Mutating a minibinder against an Hpt domain from Sulfuricurvum

The target is an Hpt domain-containing protein from Sulfuricurvum sp., possibly just one domain of it: MMDNTLYIEGIDIKSALGRVAGNEKLLRKLLGRFVETQTDAITRIKTAIALNDLETAIRESHTIKGLAGNFGANTLFHNAETLEFLLREPMRDHLDEVLLTLEIEFKQIMKKITVSLAITEVSPQTNLQ

The starting design is a 63-residue minibinder: SRQERNQRRLNAQLYRLPDTVDIGEAPDEVLDAVLPVMMAVPFGESADEELRNLGAAIDKAAQ

A model of the two together, with the target as the first chain:
């Protein structure tokens, strides 16, 4: 039945459902919680890098990678994995490019989740005023 | 693998919830307990404490 199936561009919903025992309503709440709690994640990474706090930057990149993997956000997963790997390297060549790529994908995924959850919840408003 | 074992343990806790739980039925405490378990599973990390916390949160929500 496709009419009630959650769809988010850039997210493998079937894979994400498998990680929550097929509970779509739980998945919707977890995605919402992710958006609520991770709004500042990229800012935290940028701040940590600017302070040369690589341990924090690596930990935050690892967190994004783990969440992206669980939600089936495969492009975000790979971008976060690339940043995590780069932060562990002495030279960190192309850091600005890698960070910008991650930021763009992160913001796009957050927006797509937000829009999709709003649409698929069906508006509570029954009449236009 | 540890990944598969931890996923089965997470699934066992989640099967205690209805698969039609709407947004209002899973309290924030349960949601906040699920995410740390999910964070550990893809990397094959130990999730013992996180799974205990999840079980406790589900027990409380069932009251």
């Amino acid at each position: 039945m496709m009419d009630n199936t959650l769809y988010i561009e850039g997210i493998d919903i079937k894979s994400a459902l498998g990680r929550v025992a097929g509970n779509e309503k739980l998945l919707r709440k977890l995605l919402g919680r992710f958006v609520e709690t991770q709004t500042d994640a990229i800012t935290r990474i940028k701040t940590a890098i600017a302070l040369n706090d690589l341990e924090t930057a690596i930990r935050e990149s690892h967190t994004i990678k783990g969440l992206a993997g669980n939600f089936g956000a495969n492009t975000l997963f790979h971008n976060a994995e690339t940043l995590e790997f780069l932060l562990r390297e002495p030279m960190r060549d192309h850091l600005d490019e890698v960070l910008l790529t991650l930021e763009i994908e992160f913001k796009q995924i957050m927006k797509k989740i937000t829009v999709s959850l709003a649409i698929t919840e069906v508006s509570p408003q029954t009449n236009l005023q | 693998s540890r990944q598969e074992r931890n996923q089965r343990r997470l699934n066992a806790q989640l099967y205690r919830l209805p698969d039609t739980v709407d947004i209002g039925e899973a309290p924030d405490e349960v949601l906040d307990a699920v995410l740390p378990v999910m964070m550990a599973v893809p990397f094959g990390e130990s999730a013992d404490e996180e799974l205990r916390n999840l079980g406790a949160a589900i027990d409380k929500a069932a009251q």

The site is mostly helical. One side runs from the target's Gly18 to Glu36, with hydrophobic Val20, Ala21, Leu26 and Leu30 among the basic Arg19, Lys29 and Arg33. The other runs from His62 to Phe77 and includes Gly66 and Gly69, where the lack of side chains leaves the backbone open. The binder's first helix lies near the target's Ala21, and its second spans both sides. Nothing here was measured: all structures and effects on binding are computed predictions.

The first candidate has phenylalanine in place of Pro42, which sits in the binder's second helix and grazes the target's Arg19, Gly66 and Asn70. With this mutation the binder is predicted to bind far better, and Phe42 is carried forward. The ring packs against all of those residues and reaches Gly69 and Phe77 as well. The glycines probably leave a hollow that suits a flat aromatic group, and losing a proline may also help the helix.

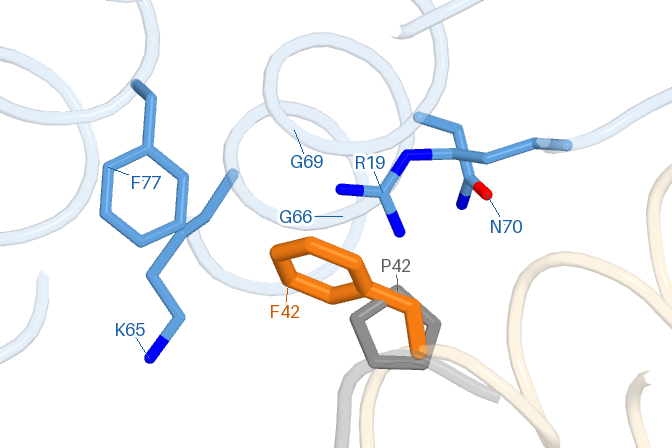
Phenylalanine in place of Pro42 by the target's Arg19, Gly66, Gly69, Asn70 and Phe77, with the old side chain gray, the new one orange and the target's residues blue. Throughout, dashed lines are the polar contacts of just the one model drawn; the discussion ignores those that don't recur across predictions.

Next comes lysine in place of Glu25, a binder loop residue with no steady target contact. Judged against the best design so far, the predicted hold is neither firmer nor looser, and Glu25 stays. The lysine finds no partner either, presumably why reversing the charge matters so little.

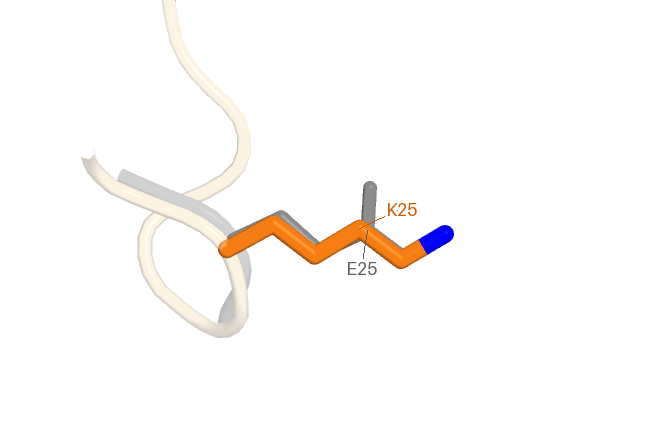
Lysine in place of Glu25, with no target residue close enough to draw.

Proline in place of Glu50 alters the binder's third helix, also away from the target. The mutation is computed to be binding-neutral and is left behind. Proline can disrupt a helix, but this one makes no steady contact and any local strain apparently spares the interface.

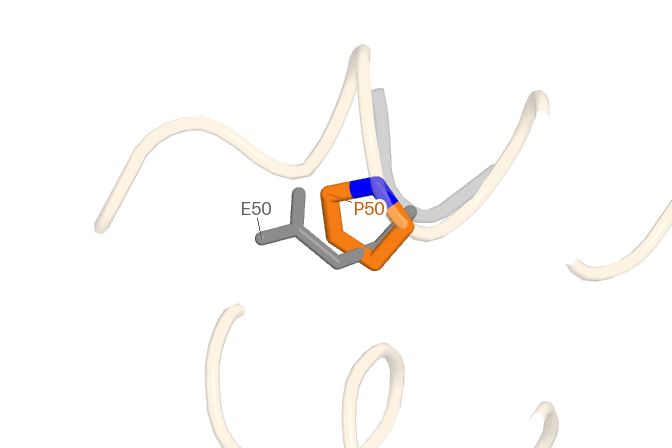
Proline in place of Glu50, with no target residue near enough to show.

In the first helix, phenylalanine goes in place of Leu10, which only brushes the target's Arg19. The binder ends up with about the same predicted affinity, so leucine stays. The ring likewise just brushes Arg19, suggesting there is little here to bury, while the binder's Leu14 loses its packing on the target's Leu26.

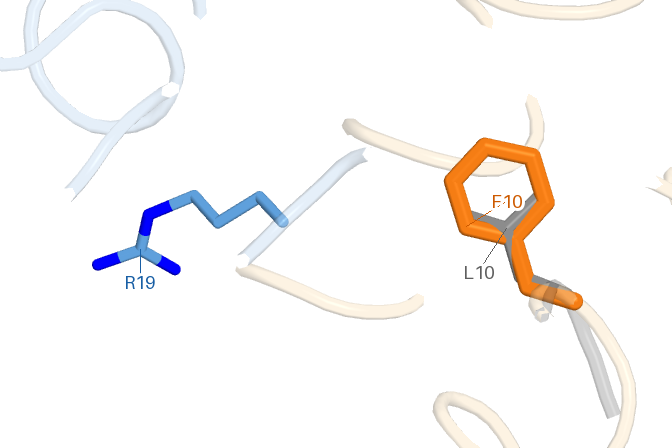
Phenylalanine in place of Leu10, beside the target's Arg19.

Another candidate has tyrosine in place of the neighboring Asn11, which packs against the target's Ala21. Its modelled grip matches that of the best design so far, and it is not kept. Tyrosine retains the packing and adds a hydrogen bond to the backbone of the target's Gly18. Such a bond may do little more than replace one to water.

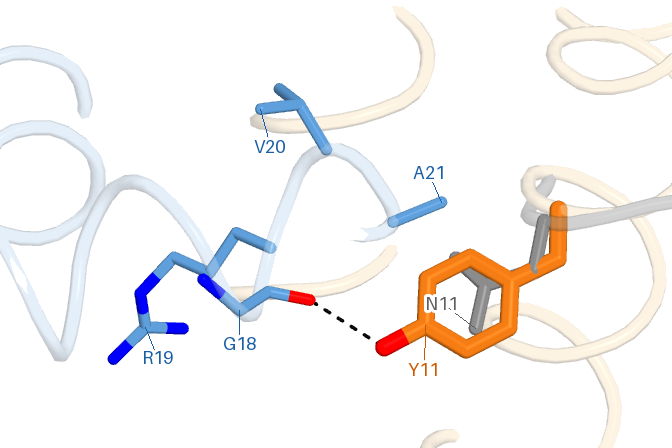
Tyrosine in place of Asn11, with the target's Gly18, Arg19, Val20 and Ala21.

Arginine in place of Gln7 changes a first-helix residue that hydrogen-bonds to the backbone of the target's Arg19. The prediction is neutral for binding, and Gln7 remains. The arginine trades that bond for packing on Arg19, bringing like charges close, and the binder's Asn11 slips off Ala21. Either these effects cancel or this edge contributes little.

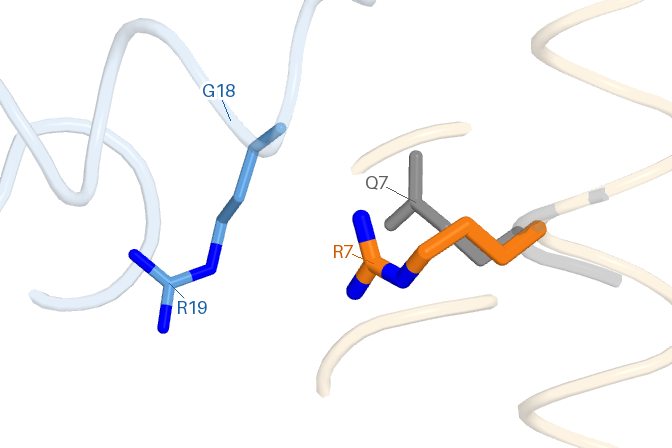
Arginine in place of Gln7, near the target's Gly18 and Arg19.

Back on the second helix, leucine goes in place of Met39, which lies on the target's Thr63, Gly66 and Leu67. The binder is expected to bind about as well as before, and methionine is retained. Leucine gives up Thr63 but still covers Gly66 and Leu67, which seems to be enough.

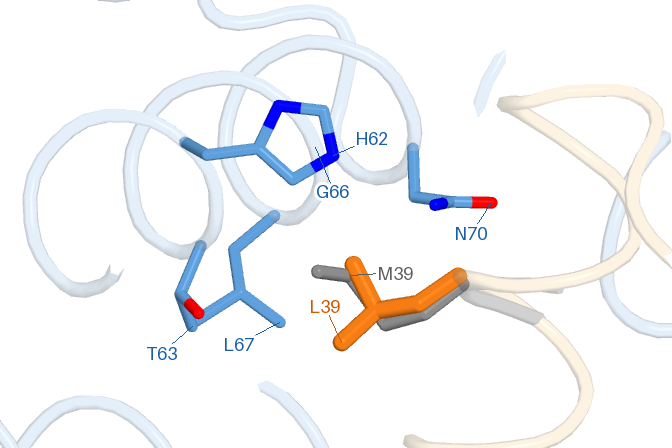
Leucine in place of Met39, facing the target's His62, Thr63, Gly66, Leu67 and Asn70.

Methionine in place of Leu14 alters a first-helix residue resting on the target's Val20, Ala21 and Leu26. Compared with the best design so far, the predicted hold is looser, so the mutation is dropped. Methionine keeps Val20 and Leu26 but misses Ala21. A flexible, unbranched chain probably fits this patch less snugly than a compact, branched one.

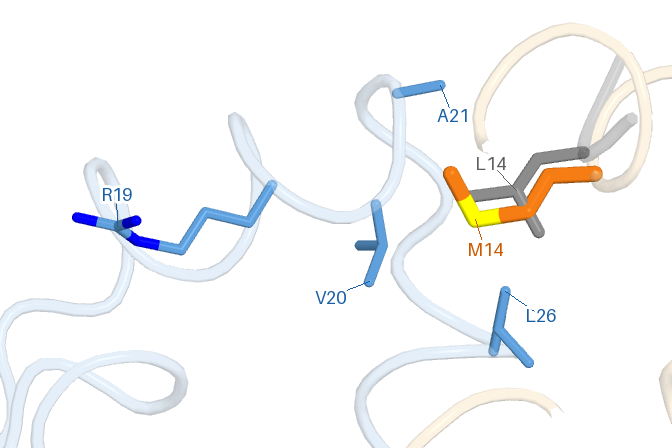
Methionine in place of Leu14, against the target's Arg19, Val20, Ala21 and Leu26.

Then comes leucine in place of Met38, a second-helix residue that packs on the target's Val20 and Asn70 and hydrogen-bonds to Asn70 through its backbone. The mutation neither favors nor disfavors predicted binding, and Met38 stays. Leucine preserves these contacts and adds packing on Arg19. The backbone bond needs no particular side chain, and similar hydrophobic bulk apparently does the rest.

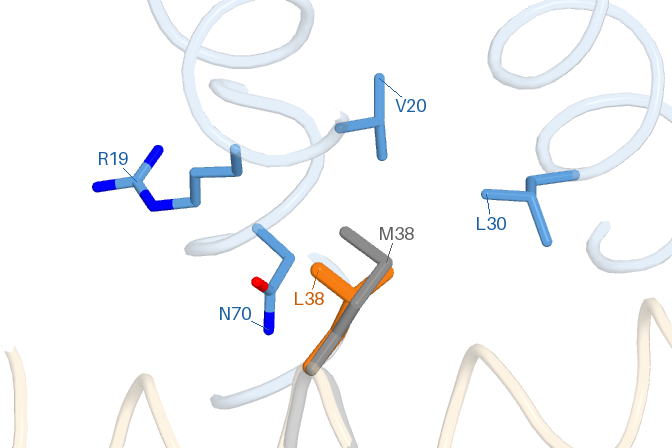
Leucine in place of Met38, among the target's Arg19, Val20, Leu30 and Asn70.

A helical turn away, valine goes in place of Leu35, which packs against the target's Leu30. The binder is predicted to bind far worse, and leucine is kept. The variant cannot be placed on the target with confidence, so its contacts are unknown. A plausible reading is that valine, a carbon smaller, leaves a gap in the middle of the hydrophobic interface.

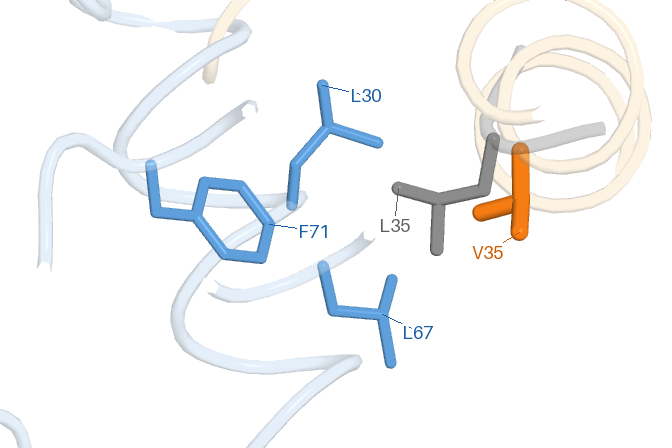
Valine in place of Leu35, laid onto the earlier design's pose, with the target's Leu30, Leu67 and Phe71.

Asparagine in place of Phe43 changes the second-helix residue that covers the target's His62, Lys65 and Gly66. This candidate's computed hold is weaker than that of the best design so far, and Phe43 stays. Asparagine makes only glancing contact with His62. A small polar group likely cannot replace a broad ring lying over the glycine and the nonpolar parts of its neighbors.

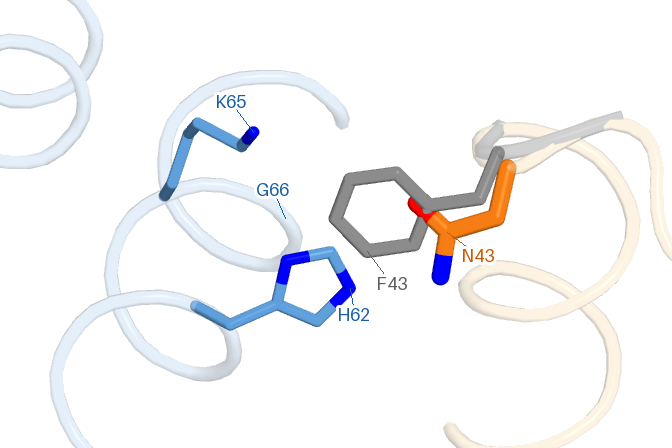
Asparagine in place of Phe43, opposite the target's His62, Lys65 and Gly66.

Serine in place of Pro36 falls within the second helix, at a position with no steady target contact. The mutation is predicted to favor binding, and Ser36 joins Phe42 in the best design so far. Serine makes no steady contact either, but the binder's adjacent Leu35 now also packs on the target's Arg33. Proline lacks the amide hydrogen that helical bonding needs, so replacing it may let the helix seat better.

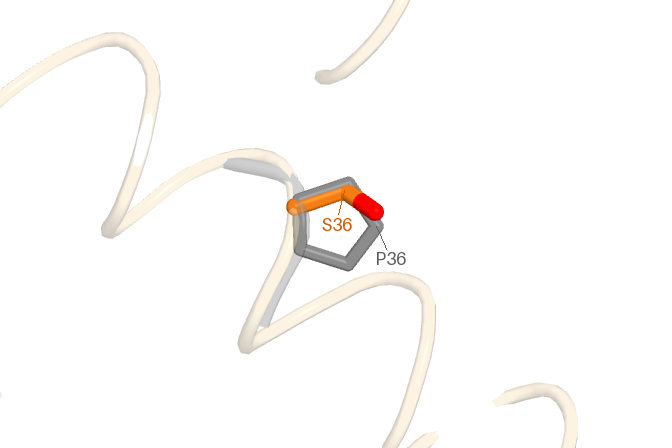
Serine in place of Pro36, with no target residue within drawing range.

Phenylalanine in place of Leu10 returns on this new background, where the leucine still just skims the target's Arg19. The binder ends up with much the same predicted affinity, and Leu10 remains. The ring again only skims Arg19, while the binder's Leu14 gains the target's Ala21 and loses Leu26. Extra bulk seems to shift the local packing without improving it.

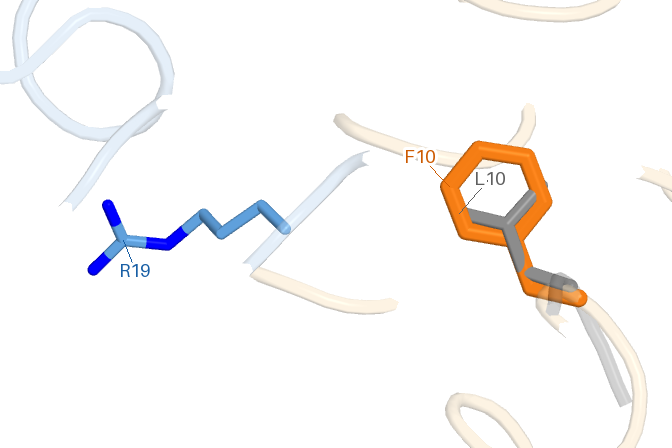
Phenylalanine in place of Leu10 in the Ser36 design, next to the target's Arg19.

The next candidate has isoleucine in place of Leu35, now packed on the target's Leu30 and Arg33. Against the best design so far, its modelled hold is no firmer or looser, and leucine stays. Isoleucine keeps both contacts. It branches next to the backbone as valine does but matches leucine in size, which suggests valine lacked bulk, though that candidate still carried Pro36.

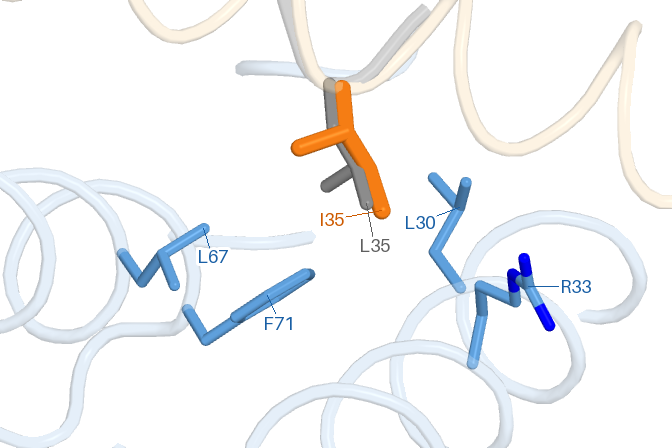
Isoleucine in place of Leu35, with the target's Leu30, Arg33, Leu67 and Phe71.

Valine in place of Leu14 revisits the first helix, where the leucine currently touches the target's Val20 and Leu26. The mutation is predicted to leave binding about the same and is not adopted. Valine packs on Ala21 and Leu26 instead. Set beside the methionine result, this suggests that compact, branched shape matters more here than size or any one contact.

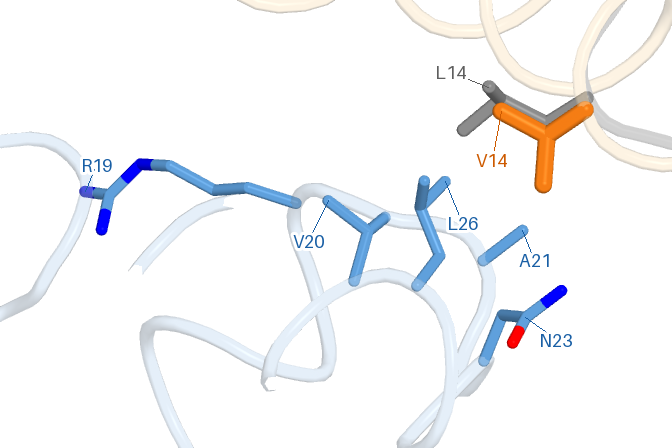
Valine in place of Leu14, near the target's Arg19, Val20, Ala21, Asn23 and Leu26.

Threonine in place of Ile23 alters a binder loop residue that packs on the target's Lys25 and Leu26. The binder is expected to bind about as well as before, and Ile23 stays. Threonine has no steady contact, but the binder's Asp22 gains a hydrogen bond to the target's Asn23, and the binder's Ala26 packs on the target's Lys29. The loop may be making up the loss by rearranging.

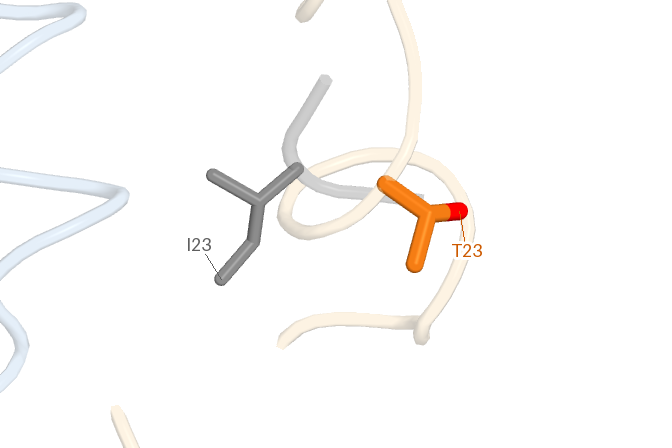
Threonine in place of Ile23, with the old binder laid onto the new pose and no target residue close enough to draw.

The best design overall carries phenylalanine in place of Pro42 and serine in place of Pro36, and is predicted to bind far better than the start, with a confidently modelled interface: SRQERNQRRLNAQLYRLPDTVDIGEAPDEVLDAVLSVMMAVFFGESADEELRNLGAAIDKAAQ

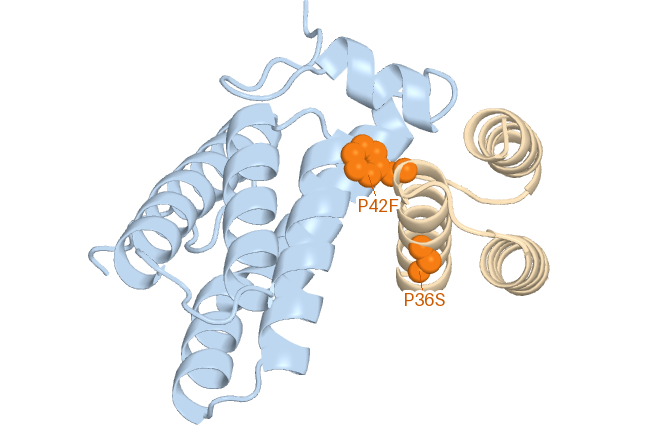
The final complex, with the target pale blue, the binder pale orange and the side chains that differ from the start as orange spheres.

For this target, the predictions favor a binder helix with a broad hydrophobic face. They favor an aromatic ring at binder position 42, over the target's Gly66 and Gly69 and reaching Phe77, and another at 43, against His62 and Lys65. Position 35 calls for leucine or isoleucine on the target's Leu30, while 38 and 39 accept methionine or leucine. On the first helix, 14 does best with leucine or valine, near the target's Leu26. The binder's Leu31 and Val34 also pack on Leu30, and its Asp28 and Asp32 form salt bridges with the target's Arg33, though none of these was varied.

The predictions argue against proline at binder positions 36 and 42, valine at 35, methionine at 14 and a small polar residue such as asparagine at 43. The mutations tried at 7, 10, 11, 23, 25 and 50 make little computed difference, so an added contact at the rim is not enough in itself.